# A nanobody against a Bacteroidota carrier domain-containing protein

The target was a carrier domain-containing protein from a Bacteroidota bacterium.

Target sequence: MSDKLKIEEALFAYVKENTYKETDSLTADTMLFVEGIFDSMGFALLLDHLEEAFGVSPDDDDLVEENFESINAIVAFIEKKRLSDS

Starting nanobody, numbered sequentially along the chain: DVQLQESGGGLVQAGGSLRLSCAASGSLDRAFEVGWWRQAPGKEREFVARITRSGRTDLADSVKGRFTISIDSAENTLALQMNRLKPEDTAVYYCFAFRLLEYWGQGTQVTVSS

Folding the sequences together gives this model.
């Protein structure tokens, strides 16, 4: 059983701490790369954070917008990846 | 998949100008970030300039006021105008695009003689 809410809360905190953009209107559906909240450096750091905080290491086939475009997408990806790895 | 090809490099005297161009096989306006990096011999690749999806430009401090980055969406090309070149600008310049995967060109040599 995944702790979806705890993952979501951790990602909100992470995103707010790790962007230069204002996050007052940030939601779980905000398009992180389209809106410029993250760029190439931010994505690299996000991947490092996913490994450290959640034990998830995406491979190249995982690097698609569907998996990372929003907090909701990343939560779903973490849950999916943890299940396939267990 | 995006293929990138740089052109416009060459030899120029200090104080001169060059314009680099990068042709892309895929649409540059779908990228979250496009830009230029450079690498001098024996050094790590370093950031030069970029344009983000929102249209904001960022330039390295060492090139601010001298370099200008632009996109021509109709021609699907990325350009770097380099003015008041210095010998320390000598490097291989790489075109770069980010769409979660990173795409790099093969590089073009810029040599600035004193």

All structures here were computed, and every statement about binding is a prediction drawn from them, not a measurement.

## CDR3 around the target's S40

The first design changed the starting baseline by F98Y. The binder's F98, in CDR3, lay against the target's F33, D39, S40 and F43. This design was predicted to bind far more weakly than the baseline, and no reliable complex emerged. Tyrosine adds only a hydroxyl, so the site may have lacked room or a hydrogen-bond partner for it.

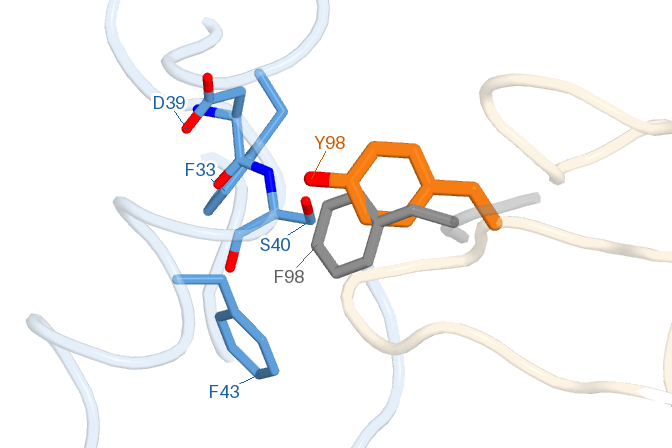
F98Y beside the target's F33, D39, S40 and F43, with the old side chain gray, the new one orange and target residues blue. In every panel, a dashed line is a polar contact in that particular model; a bond that most other predictions lack is treated as absent in the text.

F96Q replaced another CDR3 ring, which rested on the target's S40. In silico, it looked like a large downgrade, with no dependable placement on the target. Flexible, polar glutamine probably could not supply the broad nonpolar face of phenylalanine.

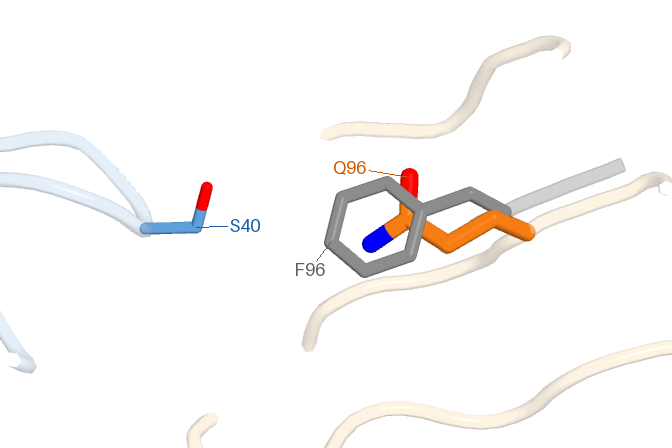
F96Q beside the target's S40.

F98H+L100F altered both the F98 ring and the CDR3 leucine that touched the target's F33, F43, L63, V64, E65 and F68. After these changes, predicted affinity was much lower and the binding mode was uncertain. A smaller, more polar ring at 98 may have suited the target's phenylalanines poorly, but the two effects could not be separated.

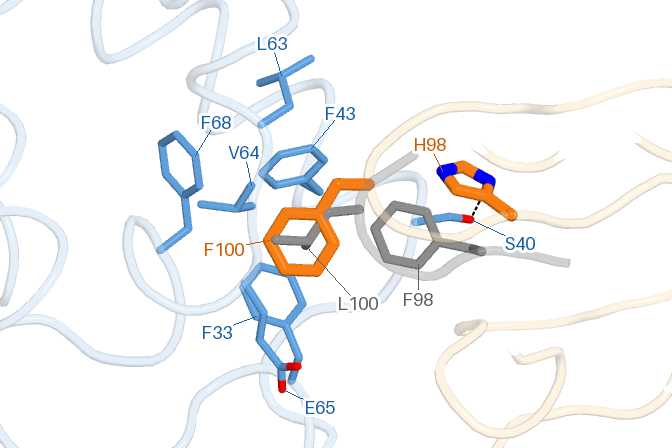
F98H+L100F among the target's F33, S40, F43, L63, V64, E65 and F68.

F98S removed the ring that met the target's F33, D39, S40 and F43. Relative to the baseline, it was expected to bind far worse, and it could not be placed reliably. Serine probably left empty space where phenylalanine had covered nonpolar surface.

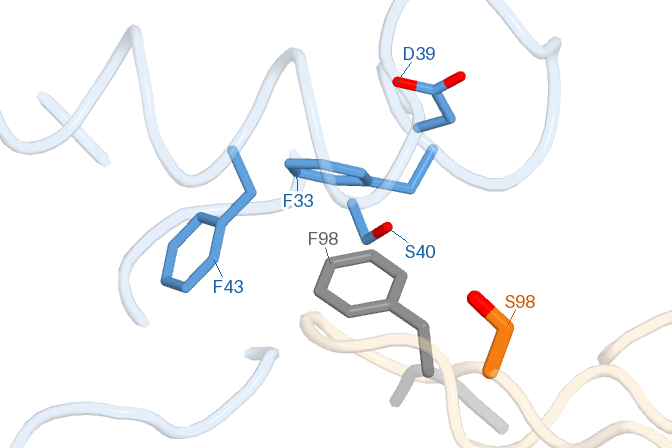
F98S beside the target's F33, D39, S40 and F43.

## CDR1 beside the target's D39 and S40

E33T shortened a CDR1 glutamate that hydrogen-bonded to both the side chain and backbone of the target's S40, while sitting close to the like-charged D39. The variant showed greatly reduced predicted binding and no trustworthy complex. Threonine probably could not reproduce the carboxylate's reach and hydrogen bonds, which seemed to outweigh any repulsion from D39.

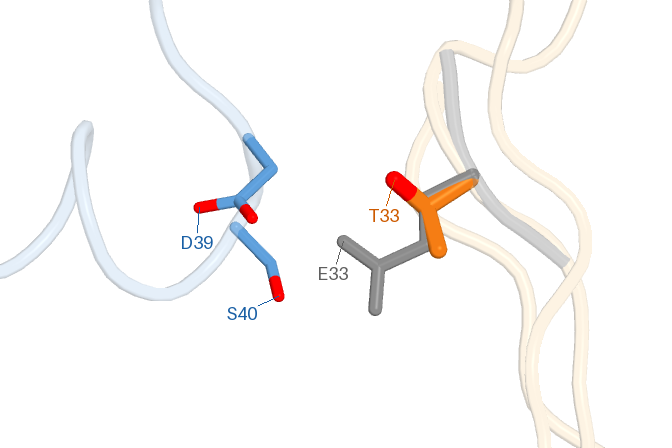
E33T, laid onto the earlier design's pose, beside the target's D39 and S40.

E33Y+F98L replaced the binder's hydrogen-bond partner for the target's S40, along with its ring against the target's F33 and F43. The predicted outcome was a large loss of affinity, with the orientation unresolved. Tyrosine lacks the carboxylate and leucine lacks the flat ring, so either change could have been responsible.

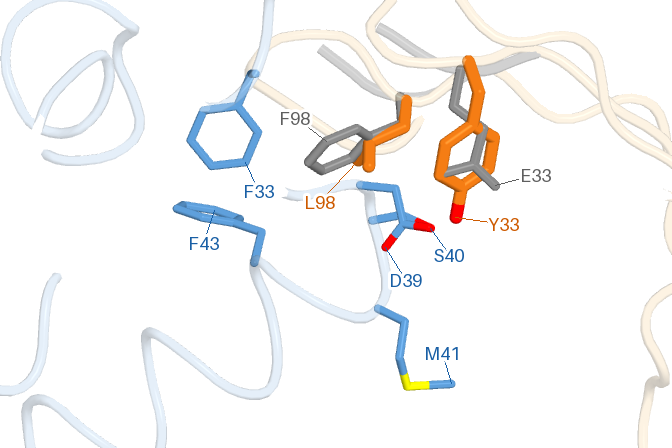
E33Y+F98L, laid onto the earlier design's pose, near the target's F33, D39, S40, M41 and F43.

E33M+R53S changed the same glutamate and a CDR2 arginine that only grazed the target's F33 and V34. This design was predicted to bind far more weakly than the baseline and yielded no credible arrangement. Methionine has roughly glutamate's length but hydrogen-bonds poorly, making the lost bonds to S40 a likely cause, though R53S was not isolated.

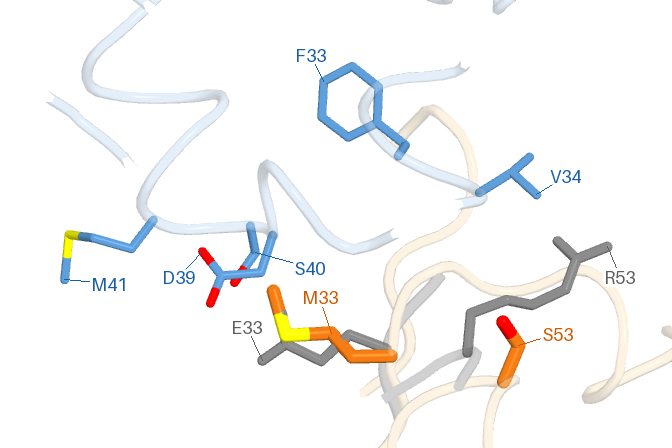
E33M+R53S, laid onto the earlier design's pose, near the target's F33, V34, D39, S40 and M41.

## The nonpolar patch and its acidic rim

L100M+E102Q changed two CDR3 residues. L100 sat against the target's F33, F43, L63, V64, E65 and F68, while E102 made no consistent contact. In silico, the pair looked like an upgrade, and it became the baseline. M100 kept the leucine's partners, and Q102 brushed the target's S40. Flexible methionine may have fitted the patch better, or removing a negative charge may have helped against this acidic target. Neither change was tested alone.

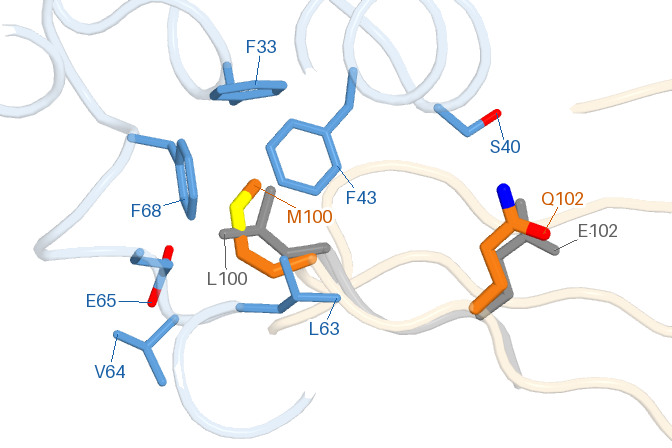
L100M+E102Q among the target's F33, S40, F43, L63, V64, E65 and F68.

R50E reversed the charge of a CDR2 arginine that lay against the target's D39 and formed a salt bridge with it. After the change, predicted affinity was lower. E50 made no lasting contact with the target. Placing another acid near D39, already close to the binder's E33, probably introduced repulsion.

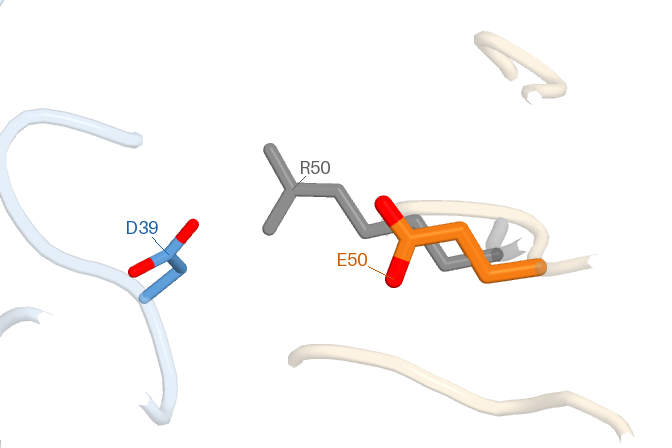
R50E beside the target's D39.

F32K+F96H replaced two binder rings: F32 in CDR1, which touched the target's F33, V34 and E65, and F96, which rested on its S40. Relative to the baseline, the pair was expected to bind far worse, and no convincing complex formed in the prediction. Both changes made a nonpolar contact more polar, and either could have disrupted the fit.

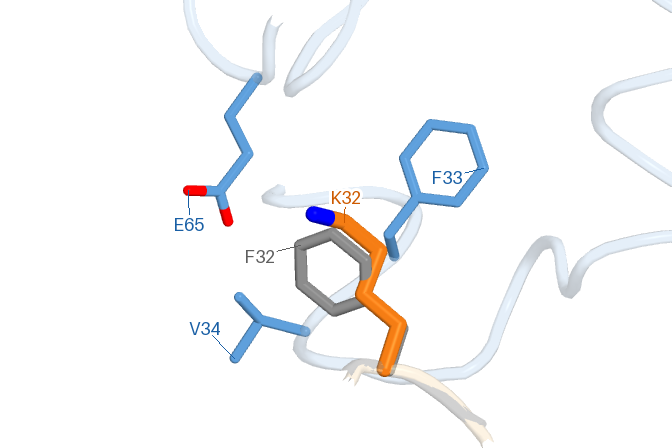
F32K, laid onto the earlier design's pose, beside the target's F33, V34 and E65.

F98I put a branched aliphatic side chain in place of the ring against the target's F33, D39, S40 and F43. The variant showed sharply reduced predicted binding, and its position on the target was uncertain. Isoleucine is strongly hydrophobic, so the site appeared to need phenylalanine's size and flat shape as well as its nonpolar character.

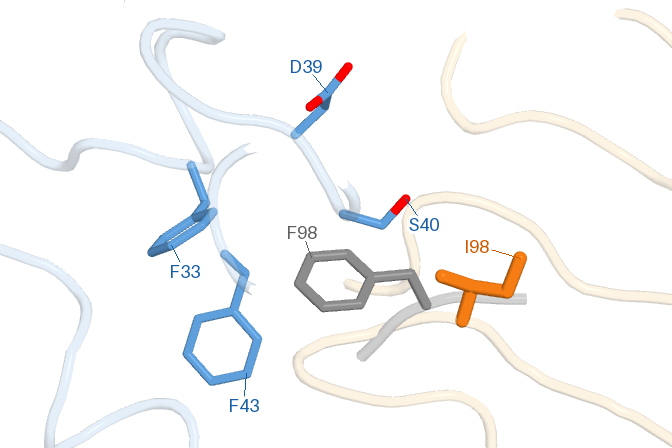
F98I beside the target's F33, D39, S40 and F43.

L101K changed a CDR3 leucine that touched the target's L63. The predicted outcome was a gain of affinity, and the change joined the baseline. K101 still touched L63, and it also reached the target's D60 and formed a salt bridge there. Elsewhere, the binder's R50 lost its close packing with D39. Lysine likely suited this border because its carbon chain could lie along a nonpolar residue while its charged tip met an acid.

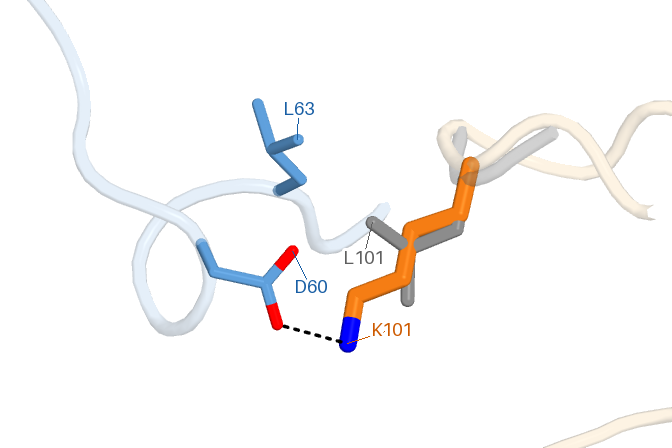
L101K beside the target's D60 and L63.

F98Y was then tried on the updated baseline, where F98 still met the target's F33, D39, S40 and F43. This design was predicted to bind far more weakly, again without a reliable complex. The changes at 100 to 102 had apparently not made the extra hydroxyl any easier to accommodate.

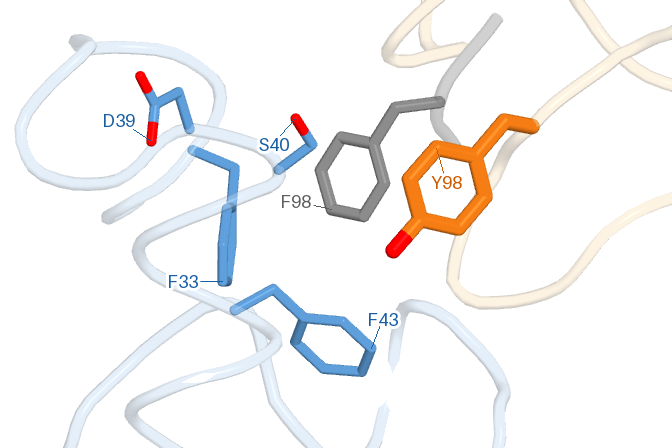
F98Y beside the target's F33, D39, S40 and F43.

## Contacts from D39 across to V34 and E65

R50H replaced the arginine salt-bridged to the target's D39 with a shorter, mostly neutral residue. In silico, it looked like a wash, and the baseline kept R50. H50 only skimmed D39, while the binder's R53 settled against the target's V34, which may have compensated. Taken with R50E, this suggested that avoiding a negative charge at 50 mattered more than keeping the salt bridge.

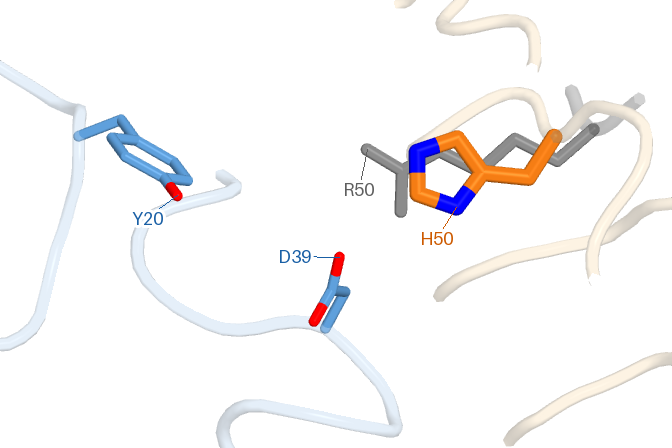
R50H near the target's Y20 and D39.

M100Y put an aromatic ring at the CDR3 position that contacted the target's F33, F43, L63, V64, E65 and F68. After the change, predicted affinity was higher, and Y100 entered the baseline. It kept the same partners, while the binder's F32 lost contact with the target's E65, so the contacts alone did not explain the gain. The larger ring may have filled this partly aromatic patch more fully. That also pointed to F98H as the likelier problem in F98H+L100F.

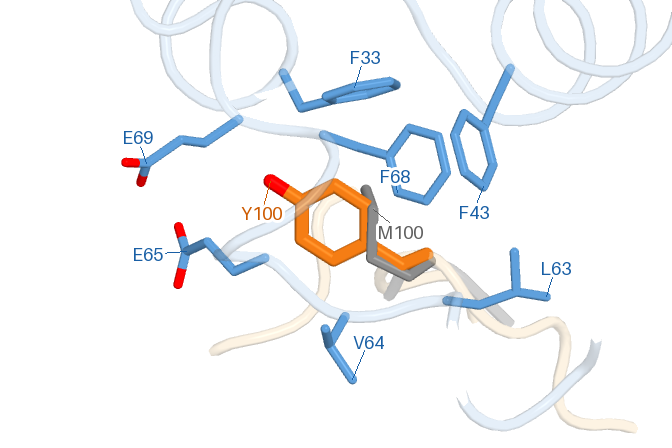
M100Y among the target's F33, F43, L63, V64, E65, F68 and E69.

R53M removed the charge from the CDR2 arginine, which in this baseline only lightly touched the target's V34. The variant was expected to bind about the same as the baseline, and it was not carried forward. M53 made the same glancing contact, suggesting that this peripheral position contributed little with either side chain.

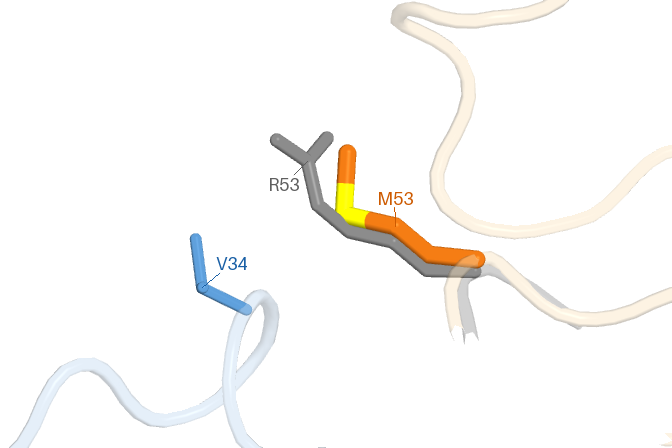
R53M beside the target's V34.

F32W+R99P enlarged the CDR1 ring against the target's F33 and V34 and replaced a CDR3 arginine that now formed a salt bridge with the target's E65. The variant showed greatly reduced predicted binding and could not be positioned with confidence. Tryptophan may have been too bulky. Proline cannot form the salt bridge and restricts the backbone, which could have distorted the loop between F98 and Y100. Their shares of the loss remained unknown.

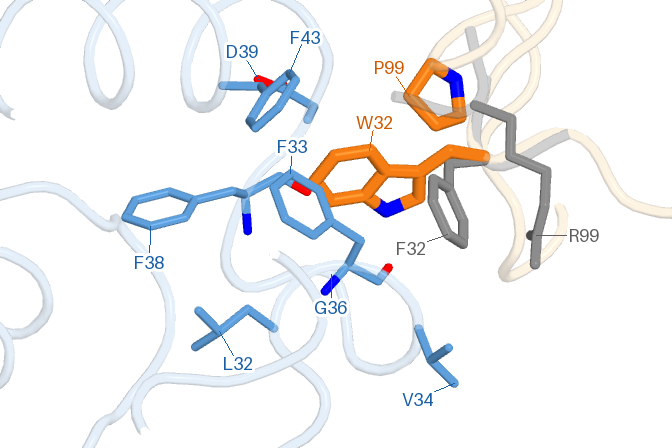
F32W+R99P, laid onto the earlier design's pose, near the target's F33, V34, D39 and F43.

## What the predictions favored at this interface

The best design carried L100Y+L101K+E102Q relative to the start. It was predicted to bind far better than the starting nanobody, with a confidently modelled interface.

Final sequence: DVQLQESGGGLVQAGGSLRLSCAASGSLDRAFEVGWWRQAPGKEREFVARITRSGRTDLADSVKGRFTISIDSAENTLALQMNRLKPEDTAVYYCFAFRYKQYWGQGTQVTVSS

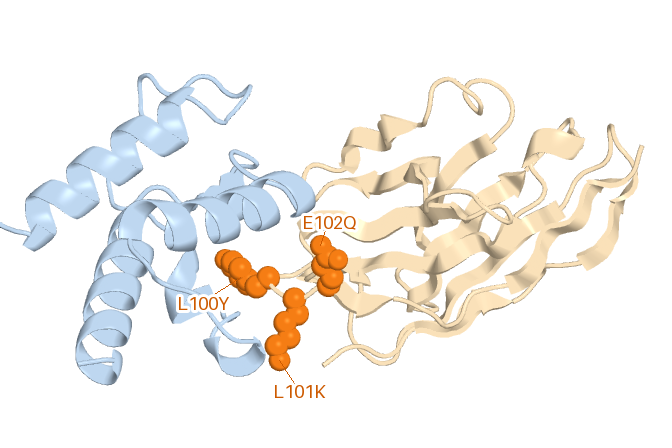
The final complex, with the target pale blue, the binder pale orange and the side chains that differ from the start as orange spheres.

The predictions favored a core of binder aromatics. F98 lay against the target's F33 and F43, and designs with smaller, aliphatic or hydroxyl-bearing replacements all fared far worse. F96 covered the target's S40 and did not tolerate glutamine. Position 100 had more latitude, with tyrosine the best option found for the patch around the target's F43, L63, V64 and F68. F32, against the target's F33 and V34, seemed worth keeping, although it was only changed alongside other residues.

Around that core, the predictions favored glutamate at binder position 33 for its hydrogen bonds to the target's S40, despite the nearby D39. Other polar positions suited positive or neutral side chains. K101 lay against the target's D60 and L63, though its salt bridge was not evident in the final model. R99 paired with the target's E65 and R50 with its D39, where histidine served about as well. Q102 accompanied a predicted gain without being isolated, and position 53 accepted arginine or methionine.

The changes to avoid, by these predictions, were replacing the binder's F98 or E33, making position 96 polar, putting an acid at 50, and combining a bulkier ring at 32 with proline at 99.